# Designing a minibinder for a DUF1330 protein

The target is a DUF1330 domain-containing protein from an Opitutaceae bacterium.

Target sequence: MITALLPRELSRGGSTVSTWNMASYIILNYSVEDQAAFAAYQKEARDYVLSGVLDFLVYEPKTEVLEGENVGHQTVVFRFESAEKARSFYQSKEYQRVLPMRLRSTSKHFAILVSDRVI

Starting binder sequence: QSKAIEIMAEIFFSTLEYINEYVFENDGDPDDEEYKELMRLAILAYNLLKKLLKEDKEKKKAKKQ

In silico complex, binder last:
Amino acid sequence: MITALLPRELSRGGSTVSTWNMASYIILNYSVEDQAAFAAYQKEARDYVLSGVLDFLVYEPKTEVLEGENVGHQTVVFRFESAEKARSFYQSKEYQRVLPMRLRSTSKHFAILVSDRVI
Amino acid sequence: QSKAIEIMAEIFFSTLEYINEYVFENDGDPDDEEYKELMRLAILAYNLLKKLLKEDKEKKKAKKQ
């Protein structure tokens, strides 16, 4: 019988990591142009935080630009349990109703969806 | 629906609104000490809010705790 030479690495790396971490993130970047209109958007978004739909991983009002052009000053990262939940939030009827409030009060927007990949 | 949850939510969202207004009006240096303290308050309030929301959910599952 051959005893495993690296049992902790094989046990931990193979079984725990590969099936457990499937988190996904929505990354928003924009510049706030109309603060009062943006505050109104945030008031509408409050219930998403209280219900647990949104989990702020990052809230950065003064983004440091390391490279690139037309980057907004505010960056927000929301963490989700899966890409499907992230898409469901963004595409939901309720969020799509308030999204114009964010877009009209901001400029230089982008929104991207990224996922943790188990290696 | 805890009163602590409502208070922490109010602190968090009010602090965020104040931070946004501060940044907008001051074109602030990210090393600004008032900005840093406001961000620390927001982060603390948010982490406490998350903890309270998780505890409230667990209490509802345990039924009357």

Every structure and binding outcome described here is a computed prediction rather than an experimental result.

## Along the two binder helices

Each mutant is compared with the baseline, the best design so far, which at first is the starting sequence. The first mutant changes glutamate 6 to methionine and leucine 16 to tyrosine in the binder's first helix, where Glu6 grazes the target's Arg46 and Leu16 rests on its Tyr59. The result is a poorer predicted binder. Met6 makes no lasting contact, while Tyr16 spreads across the target's Gln42, Phe56 and Tyr59. The binder's Asn20 trades its hydrogen bond to the target's Gln42 for one to Gln74, and its Val23 and Tyr35 leave the target's Lys62. The larger ring may gain contacts at its neighbors' expense.

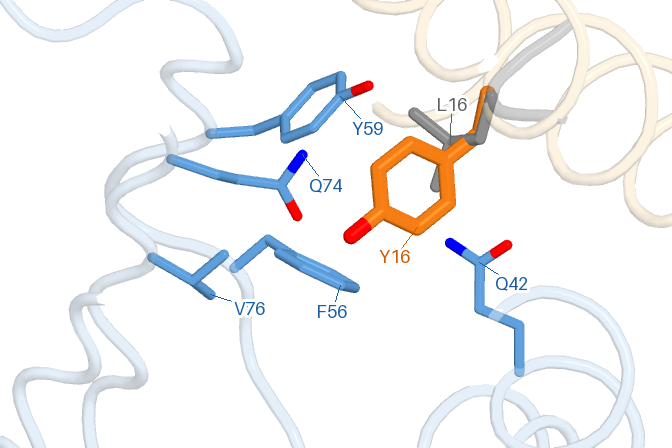
Leucine 16 to tyrosine, with the old side chain in gray, the new one in orange and target residues, including Gln42, Phe56 and Tyr59, in blue. These views use one predicted model apiece and draw its polar contacts as dashes; the text goes by what most predictions agree on, which may be fewer bonds.

Next come phenylalanine 12 to methionine and, in the second helix, leucine 49 to valine. Phe12 lies against the target's Phe56, and Leu49 against its Leu50. This mutant is also a poorer predicted binder. Met12 still meets Phe56, but the new valine only brushes the target's Val49, and the binder's Tyr35 loses touch with the target's Glu60 and Lys62. Either the missing aromatic ring or the valine's shorter reach could loosen the fit.

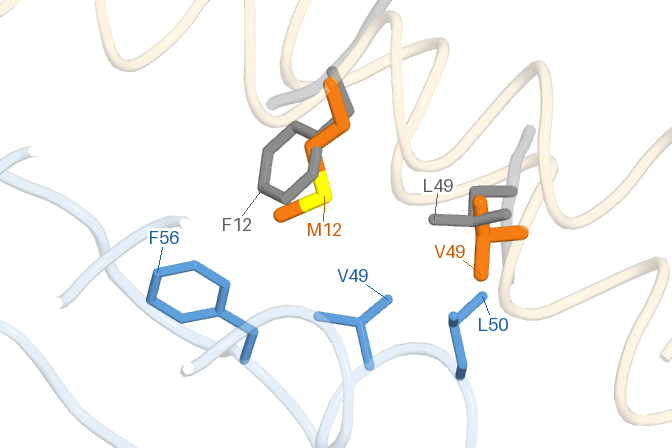
Phenylalanine 12 to methionine and leucine 49 to valine, beside the target's Val49, Leu50 and Phe56.

In the first helix, Glu10 forms a salt bridge with the target's Arg46, and Glu17 leans on its Ala39. Changing glutamate 10 to proline and glutamate 17 to proline gives a far poorer predicted binder. No reliable placement on the target emerges. Proline lacks the backbone hydrogen that helical hydrogen bonds require, so these replacements probably disrupt the helix as well as removing the salt bridge.

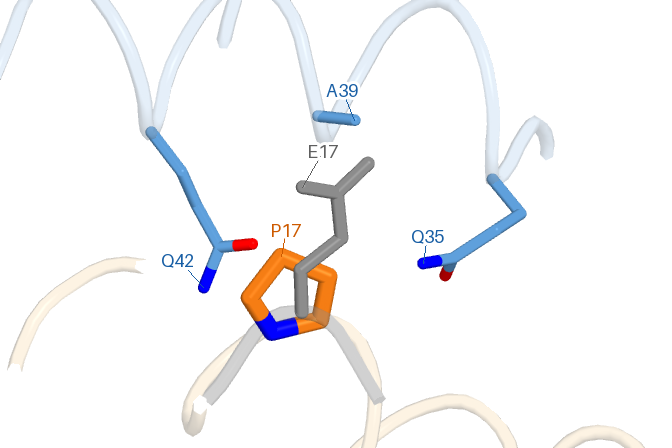
Glutamate 17 to proline, near the target's Gln35, Ala39 and Gln42.

Asparagine 20 to lysine is paired with leucine 49 to methionine. Asn20 touches the target's Phe38 and hydrogen-bonds to its Gln42 and Tyr59, while Leu49 meets its Leu50. The pair makes a poorer predicted binder. Its position on the target is too uncertain to assign contacts. A long, charged lysine may be unable to stand in for a compact amide, though the methionine could also contribute.

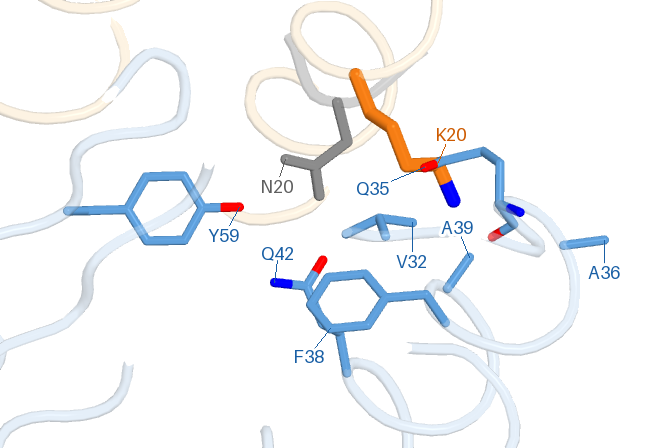
Asparagine 20 to lysine, overlaid on the baseline's pose near the target's Phe38, Gln42 and Tyr59.

Another mutant combines glutamate 10 to aspartate, at the salt bridge to the target's Arg46, with tyrosine 46 to histidine. The binder's Tyr46, in the second helix, lies against the target's Phe56 and hydrogen-bonds both to that residue's backbone and to Asp55. A poorer predicted binder results. Asp10 keeps the salt bridge, and the binder's Ala9 reaches the target's Leu50. His46 retains the backbone bond but merely touches Asp55, and the binder's Tyr35 again loses the target's Glu60 and Lys62. Histidine may be too short to make all of tyrosine's hydrogen bonds.

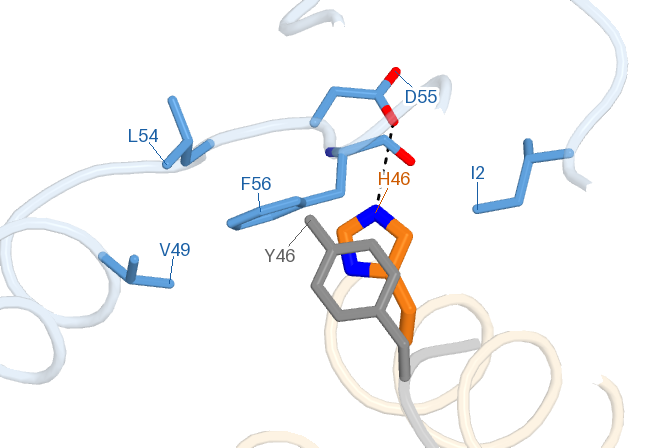
Tyrosine 46 to histidine, beside the target's Asp55 and Phe56.

## The connecting loop and the first helix

In the loop between the binder's helices, Gly28 makes a backbone hydrogen bond to the target's Lys62. The single replacement glycine 28 to proline yields a better predicted binder and becomes the baseline. The bond persists and no contact is added, so the contacts do not explain the gain. Proline restricts backbone motion and may hold the loop in a suitable shape.

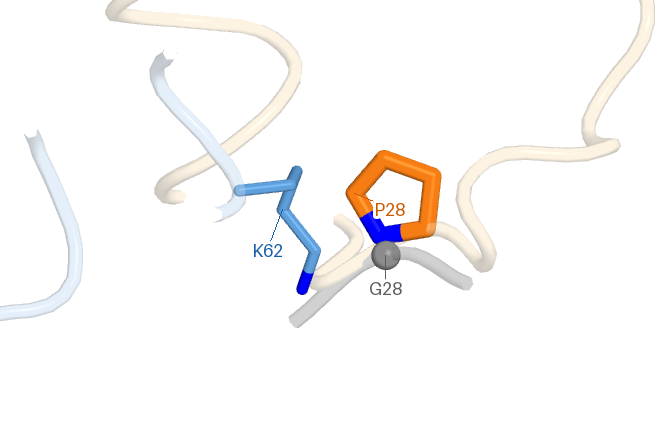
Glycine 28 to proline, next to the target's Lys62.

On this background, glutamate 6 to leucine joins glutamate 10 to aspartate. Glu6 skims the target's Arg46, with which Glu10 forms its salt bridge. This mutant is a better predicted binder, and both replacements are carried forward. Asp10 preserves the bridge, and Leu6 lightly touches the target's Arg46 and Leu50. The binder's Ala9 now meets Leu50, and its Phe13 reaches the target's Phe56. The shorter acid may draw the helix closer, since the Ala9 contact also accompanied Asp10 earlier, but neither replacement is tested alone.

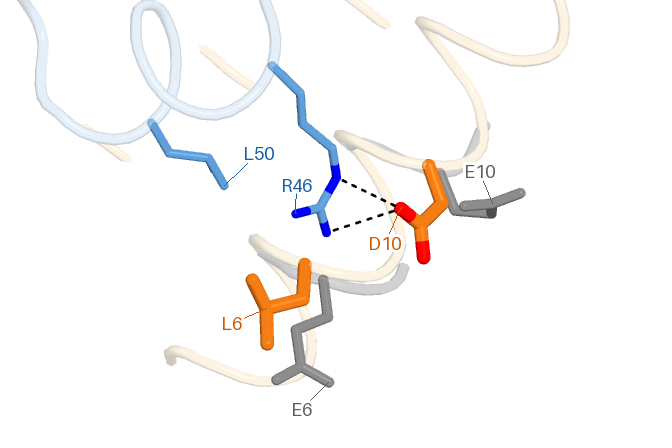
Glutamate 10 to aspartate and glutamate 6 to leucine, with the target's Arg46 and Leu50.

Isoleucine 19 to valine and proline 30 to valine involve a helix residue that contacts the target's Pro61 and a loop residue at the fringe of its Lys62. The mutant is about as good a predicted binder as the baseline, which stays in place. Val19 keeps the Pro61 contact, Val30 settles against Lys62, and the binder's Phe24 picks up the target's Val32. These modest nonpolar exchanges seem to be tolerated without adding much.

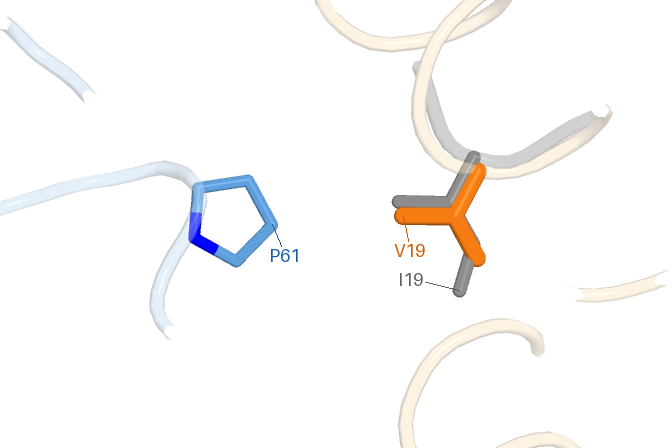
Isoleucine 19 to valine, against the target's Pro61.

Further along the first helix, Glu17 and Glu21 rest on the target's Ala39 and Gln35, respectively. With glutamate 17 to histidine and glutamate 21 to serine, the design is neither a better nor a poorer predicted binder, and the baseline stands. His17 glances off the target's Gln35, Ala39 and Gln42, while Ser21 hydrogen-bonds to Gln35. The new bond may simply offset looser packing.

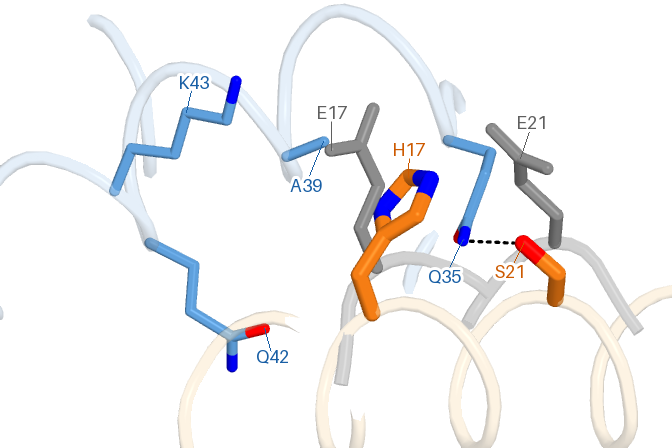
Glutamate 17 to histidine and glutamate 21 to serine, near the target's Gln35, Ala39 and Gln42.

## Around the target's Leu50

The next replacements are glutamate 17 to aspartate and leucine 49 to glutamate. Glu17 contacts the target's Ala39, while the binder's Leu49 by now only grazes the target's Val49. Together they make a far poorer predicted binder. Asp17 hardly reaches the target's Ala39 and Gln42, and Glu49 hardly reaches its Leu50. The binder's Phe13 also loses the target's Phe56, and its Glu21 loses Gln35. A charge beside a nonpolar patch is a plausible cause, as is aspartate's weaker tendency to form a helix.

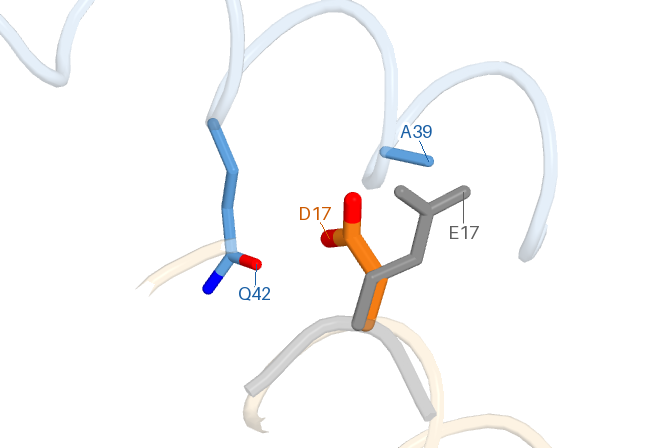
Glutamate 17 to aspartate, with the baseline overlaid on the mutant's pose near the target's Ala39 and Gln42.

Isoleucine 43 to alanine and leucine 53 to methionine both fall in the second helix. Ile43 has no persistent contact with the target, and Leu53 just brushes its Val49 and Leu50. The outcome is a better predicted binder, which becomes the baseline. Ala43 stays clear of the target, whereas Met53 lies against Leu50. Methionine's longer, flexible chain probably reaches this nonpolar surface more easily, although helix-favoring alanine may help indirectly.

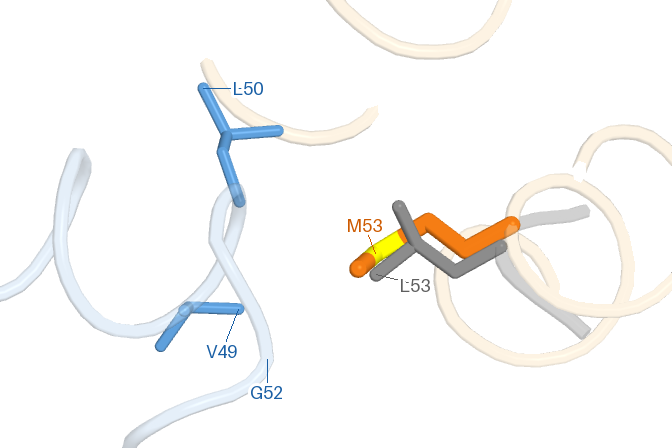
Leucine 53 to methionine, beside the target's Val49 and Leu50.

## The target's strand and loops from Asp55 to Lys62

Leucine 16 to tyrosine returns, this time with isoleucine 19 to tryptophan. In the baseline, Leu16 touches the target's Gln42 and Tyr59, and Ile19 its Pro61. This combination is a far poorer predicted binder. Tyr16 adds the target's Phe56 and Trp19 adds Tyr59, but the binder's Tyr35 and Met39 both come off Pro61. Its Asn20 also exchanges the hydrogen bond to Tyr59 for one to the target's Gln74. As in the earlier Tyr16 mutant, extra bulk appears to displace existing interactions.

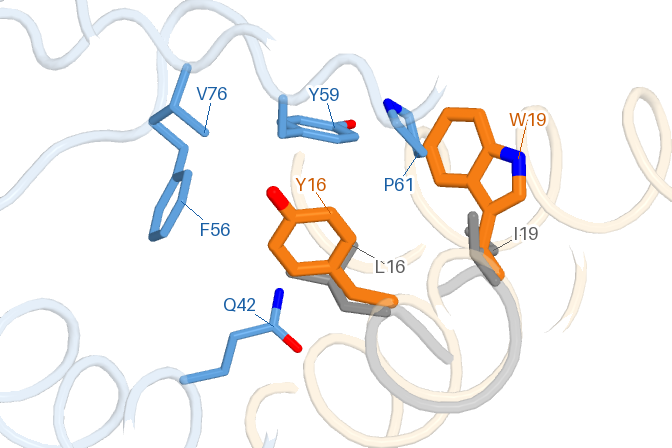
Leucine 16 to tyrosine and isoleucine 19 to tryptophan, with the target's Phe56, Tyr59 and Pro61.

Tyrosine 46 to aspartate is combined with lysine 50 to asparagine. The binder's Tyr46 has its ring on the target's Phe56 and its hydrogen bonds to Asp55 and the Phe56 backbone, while its Lys50 now barely reaches Asp55. The mutant proves a far poorer predicted binder. Asp46 makes neither bond and only skims Phe56, and Asn50 remains at the edge of Asp55. Losing the tyrosine is the likelier cause, perhaps worsened by adding negative charge and removing positive charge near an acidic target residue.

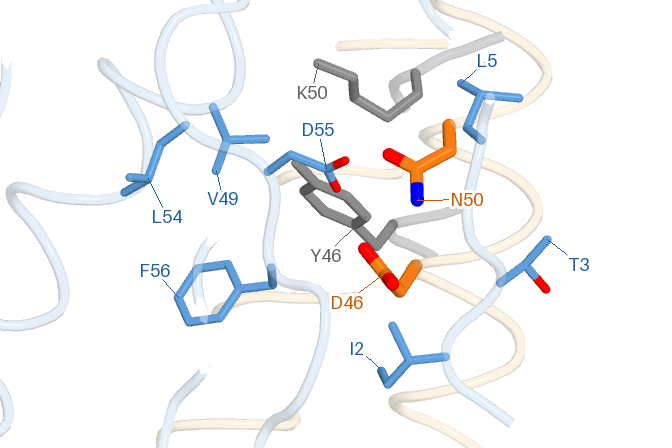
Tyrosine 46 to aspartate and lysine 50 to asparagine, near the target's Asp55 and Phe56.

Tyrosine 46 to phenylalanine removes only the hydroxyl from that same ring. It comes with valine 23 to glycine, at a first-helix position touching the target's Lys62. Again the design is a far poorer predicted binder. Phe46 lies against the target's Val49, Asp55 and Phe56 but forms no hydrogen bonds, and Gly23 loses contact with the target. Together with the histidine and aspartate mutants, this suggests that position 46 needs both the ring and the hydroxyl. Glycine may also weaken the first helix, so the cost cannot be divided.

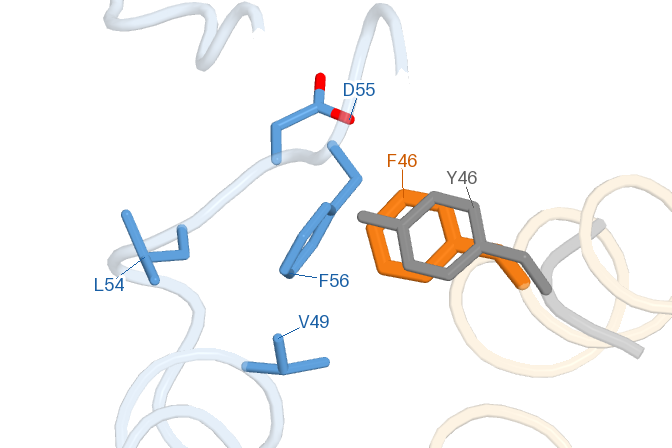
Tyrosine 46 to phenylalanine, among the target's Val49, Asp55 and Phe56.

## The target's Arg46 helix and Lys62 loop

The binder's Phe13 nestles among the target's Ala45, Arg46, Val49 and Phe56. Its Tyr35, in the second helix, hydrogen-bonds to the target's Glu60 and covers Pro61 and Lys62. Changing phenylalanine 13 to lysine and tyrosine 35 to isoleucine produces a far poorer predicted binder. Lys13 still touches Arg46 and forms a salt bridge with the target's Asp47, but leaves the nonpolar residues. Ile35 loses the hydrogen bond and only grazes Pro61 and Lys62. The new salt bridge apparently cannot repay the loss of both rings.

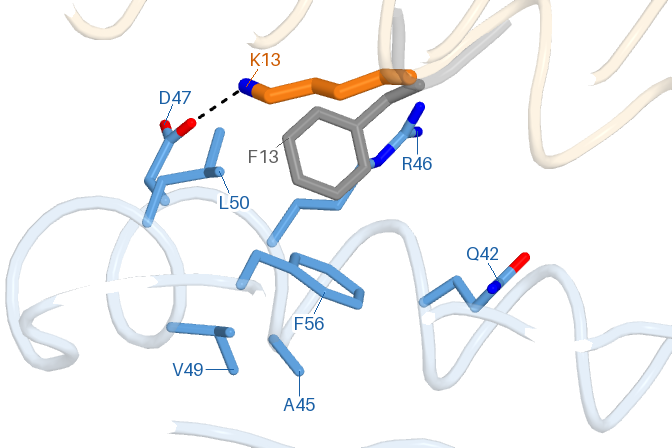
Phenylalanine 13 to lysine, with the target's Arg46, Asp47, Val49 and Phe56.

Phenylalanine 13 to glutamine, made alone, isolates the ring that sits among the target's Ala45, Arg46, Val49 and Phe56. This one replacement is enough to give a far poorer predicted binder. Gln13 gives up all those contacts and touches only the target's Gln42. Like lysine, glutamine presumably lacks the broad nonpolar face that this site favors.

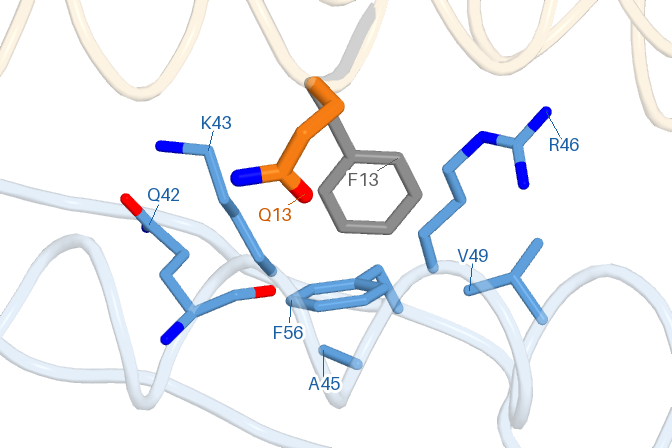
Phenylalanine 13 to glutamine, near the target's Gln42, Arg46, Val49 and Phe56.

Back in the binder's loop, Asp27 forms a salt bridge with the target's Lys62. After the lone replacement aspartate 27 to glutamine, the design is a far poorer predicted binder. Neutral Gln27 makes only a glancing contact with the lysine. The charge pair therefore seems important, though aspartate may also help shape the loop.

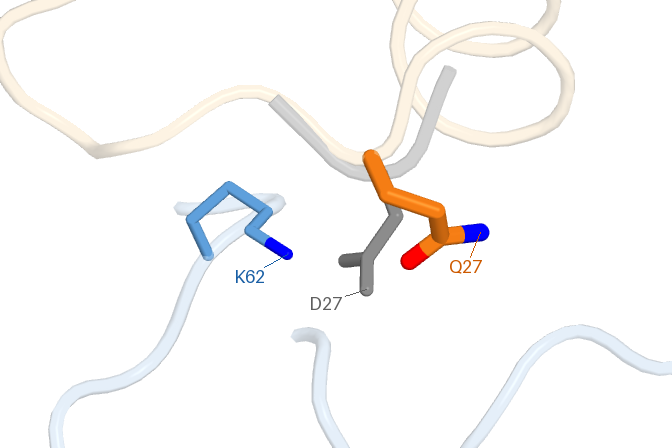
Aspartate 27 to glutamine, beside the target's Lys62.

Isoleucine 19 to phenylalanine and tyrosine 35 to leucine alter residues that both touch the target's Pro61, with Tyr35 also contacting its Lys62 and hydrogen-bonding to its Glu60. They give a far poorer predicted binder. Phe19 reaches Pro61 and the target's Tyr59, and the binder's Asn20 gains a hydrogen bond to the target's Gln74. Leu35 stays against Pro61 and Lys62 but cannot bond to Glu60. The missing hydroxyl, crowding at position 19, or both may be responsible.

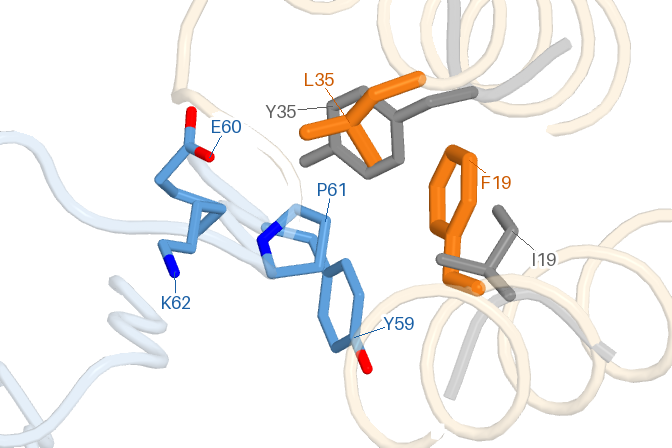
Tyrosine 35 to leucine and isoleucine 19 to phenylalanine, along the target's Tyr59, Glu60, Pro61 and Lys62.

## What the predictions favor

The best design carries glutamate 6 to leucine, glutamate 10 to aspartate, glycine 28 to proline, isoleucine 43 to alanine and leucine 53 to methionine. It is a far better predicted binder than the starting design, and its interface is modelled with confidence.

Final binder sequence: QSKAILIMADIFFSTLEYINEYVFENDPDPDDEEYKELMRLAALAYNLLKKLMKEDKEKKKAKKQ

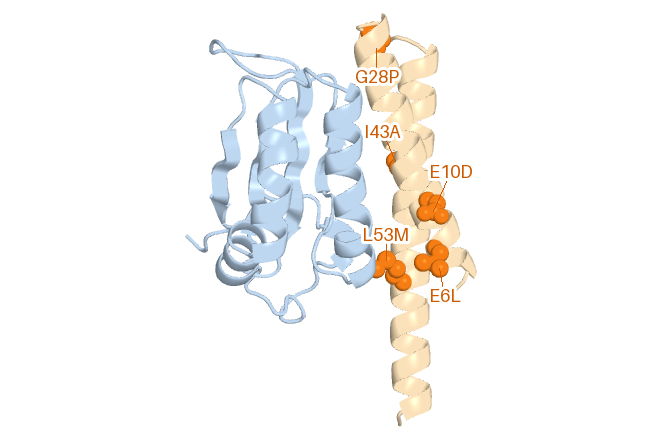
The final complex, with the target in pale blue, the binder in pale orange and side chains that differ from the start as orange spheres.

The clearest evidence comes from single replacements. The predictions favor an aromatic ring at binder position 13, against the target's Ala45, Arg46, Val49 and Phe56. At the target's Lys62, they favor aspartate at binder position 27 and proline at 28.

Paired replacements add less certain preferences. Tyrosines at binder positions 35 and 46 combine packing with hydrogen bonds, the former to the target's Glu60 and the latter to its Asp55 and Phe56 backbone. An acid at position 10 pairs with the target's Arg46, and Asn20 supplies a compact partner for its Tyr59. Medium-sized aliphatic side chains suit positions 16 and 19, over the target's Tyr59 and Pro61, and methionine at 53 suits its Leu50.

The predictions argue against prolines within the first helix, bulky rings at 16 and 19, polar side chains at 13, a negative charge at 49, and loss of the charge at 27 or of either tyrosine hydroxyl. Added contacts are not expected to help when they displace these interactions.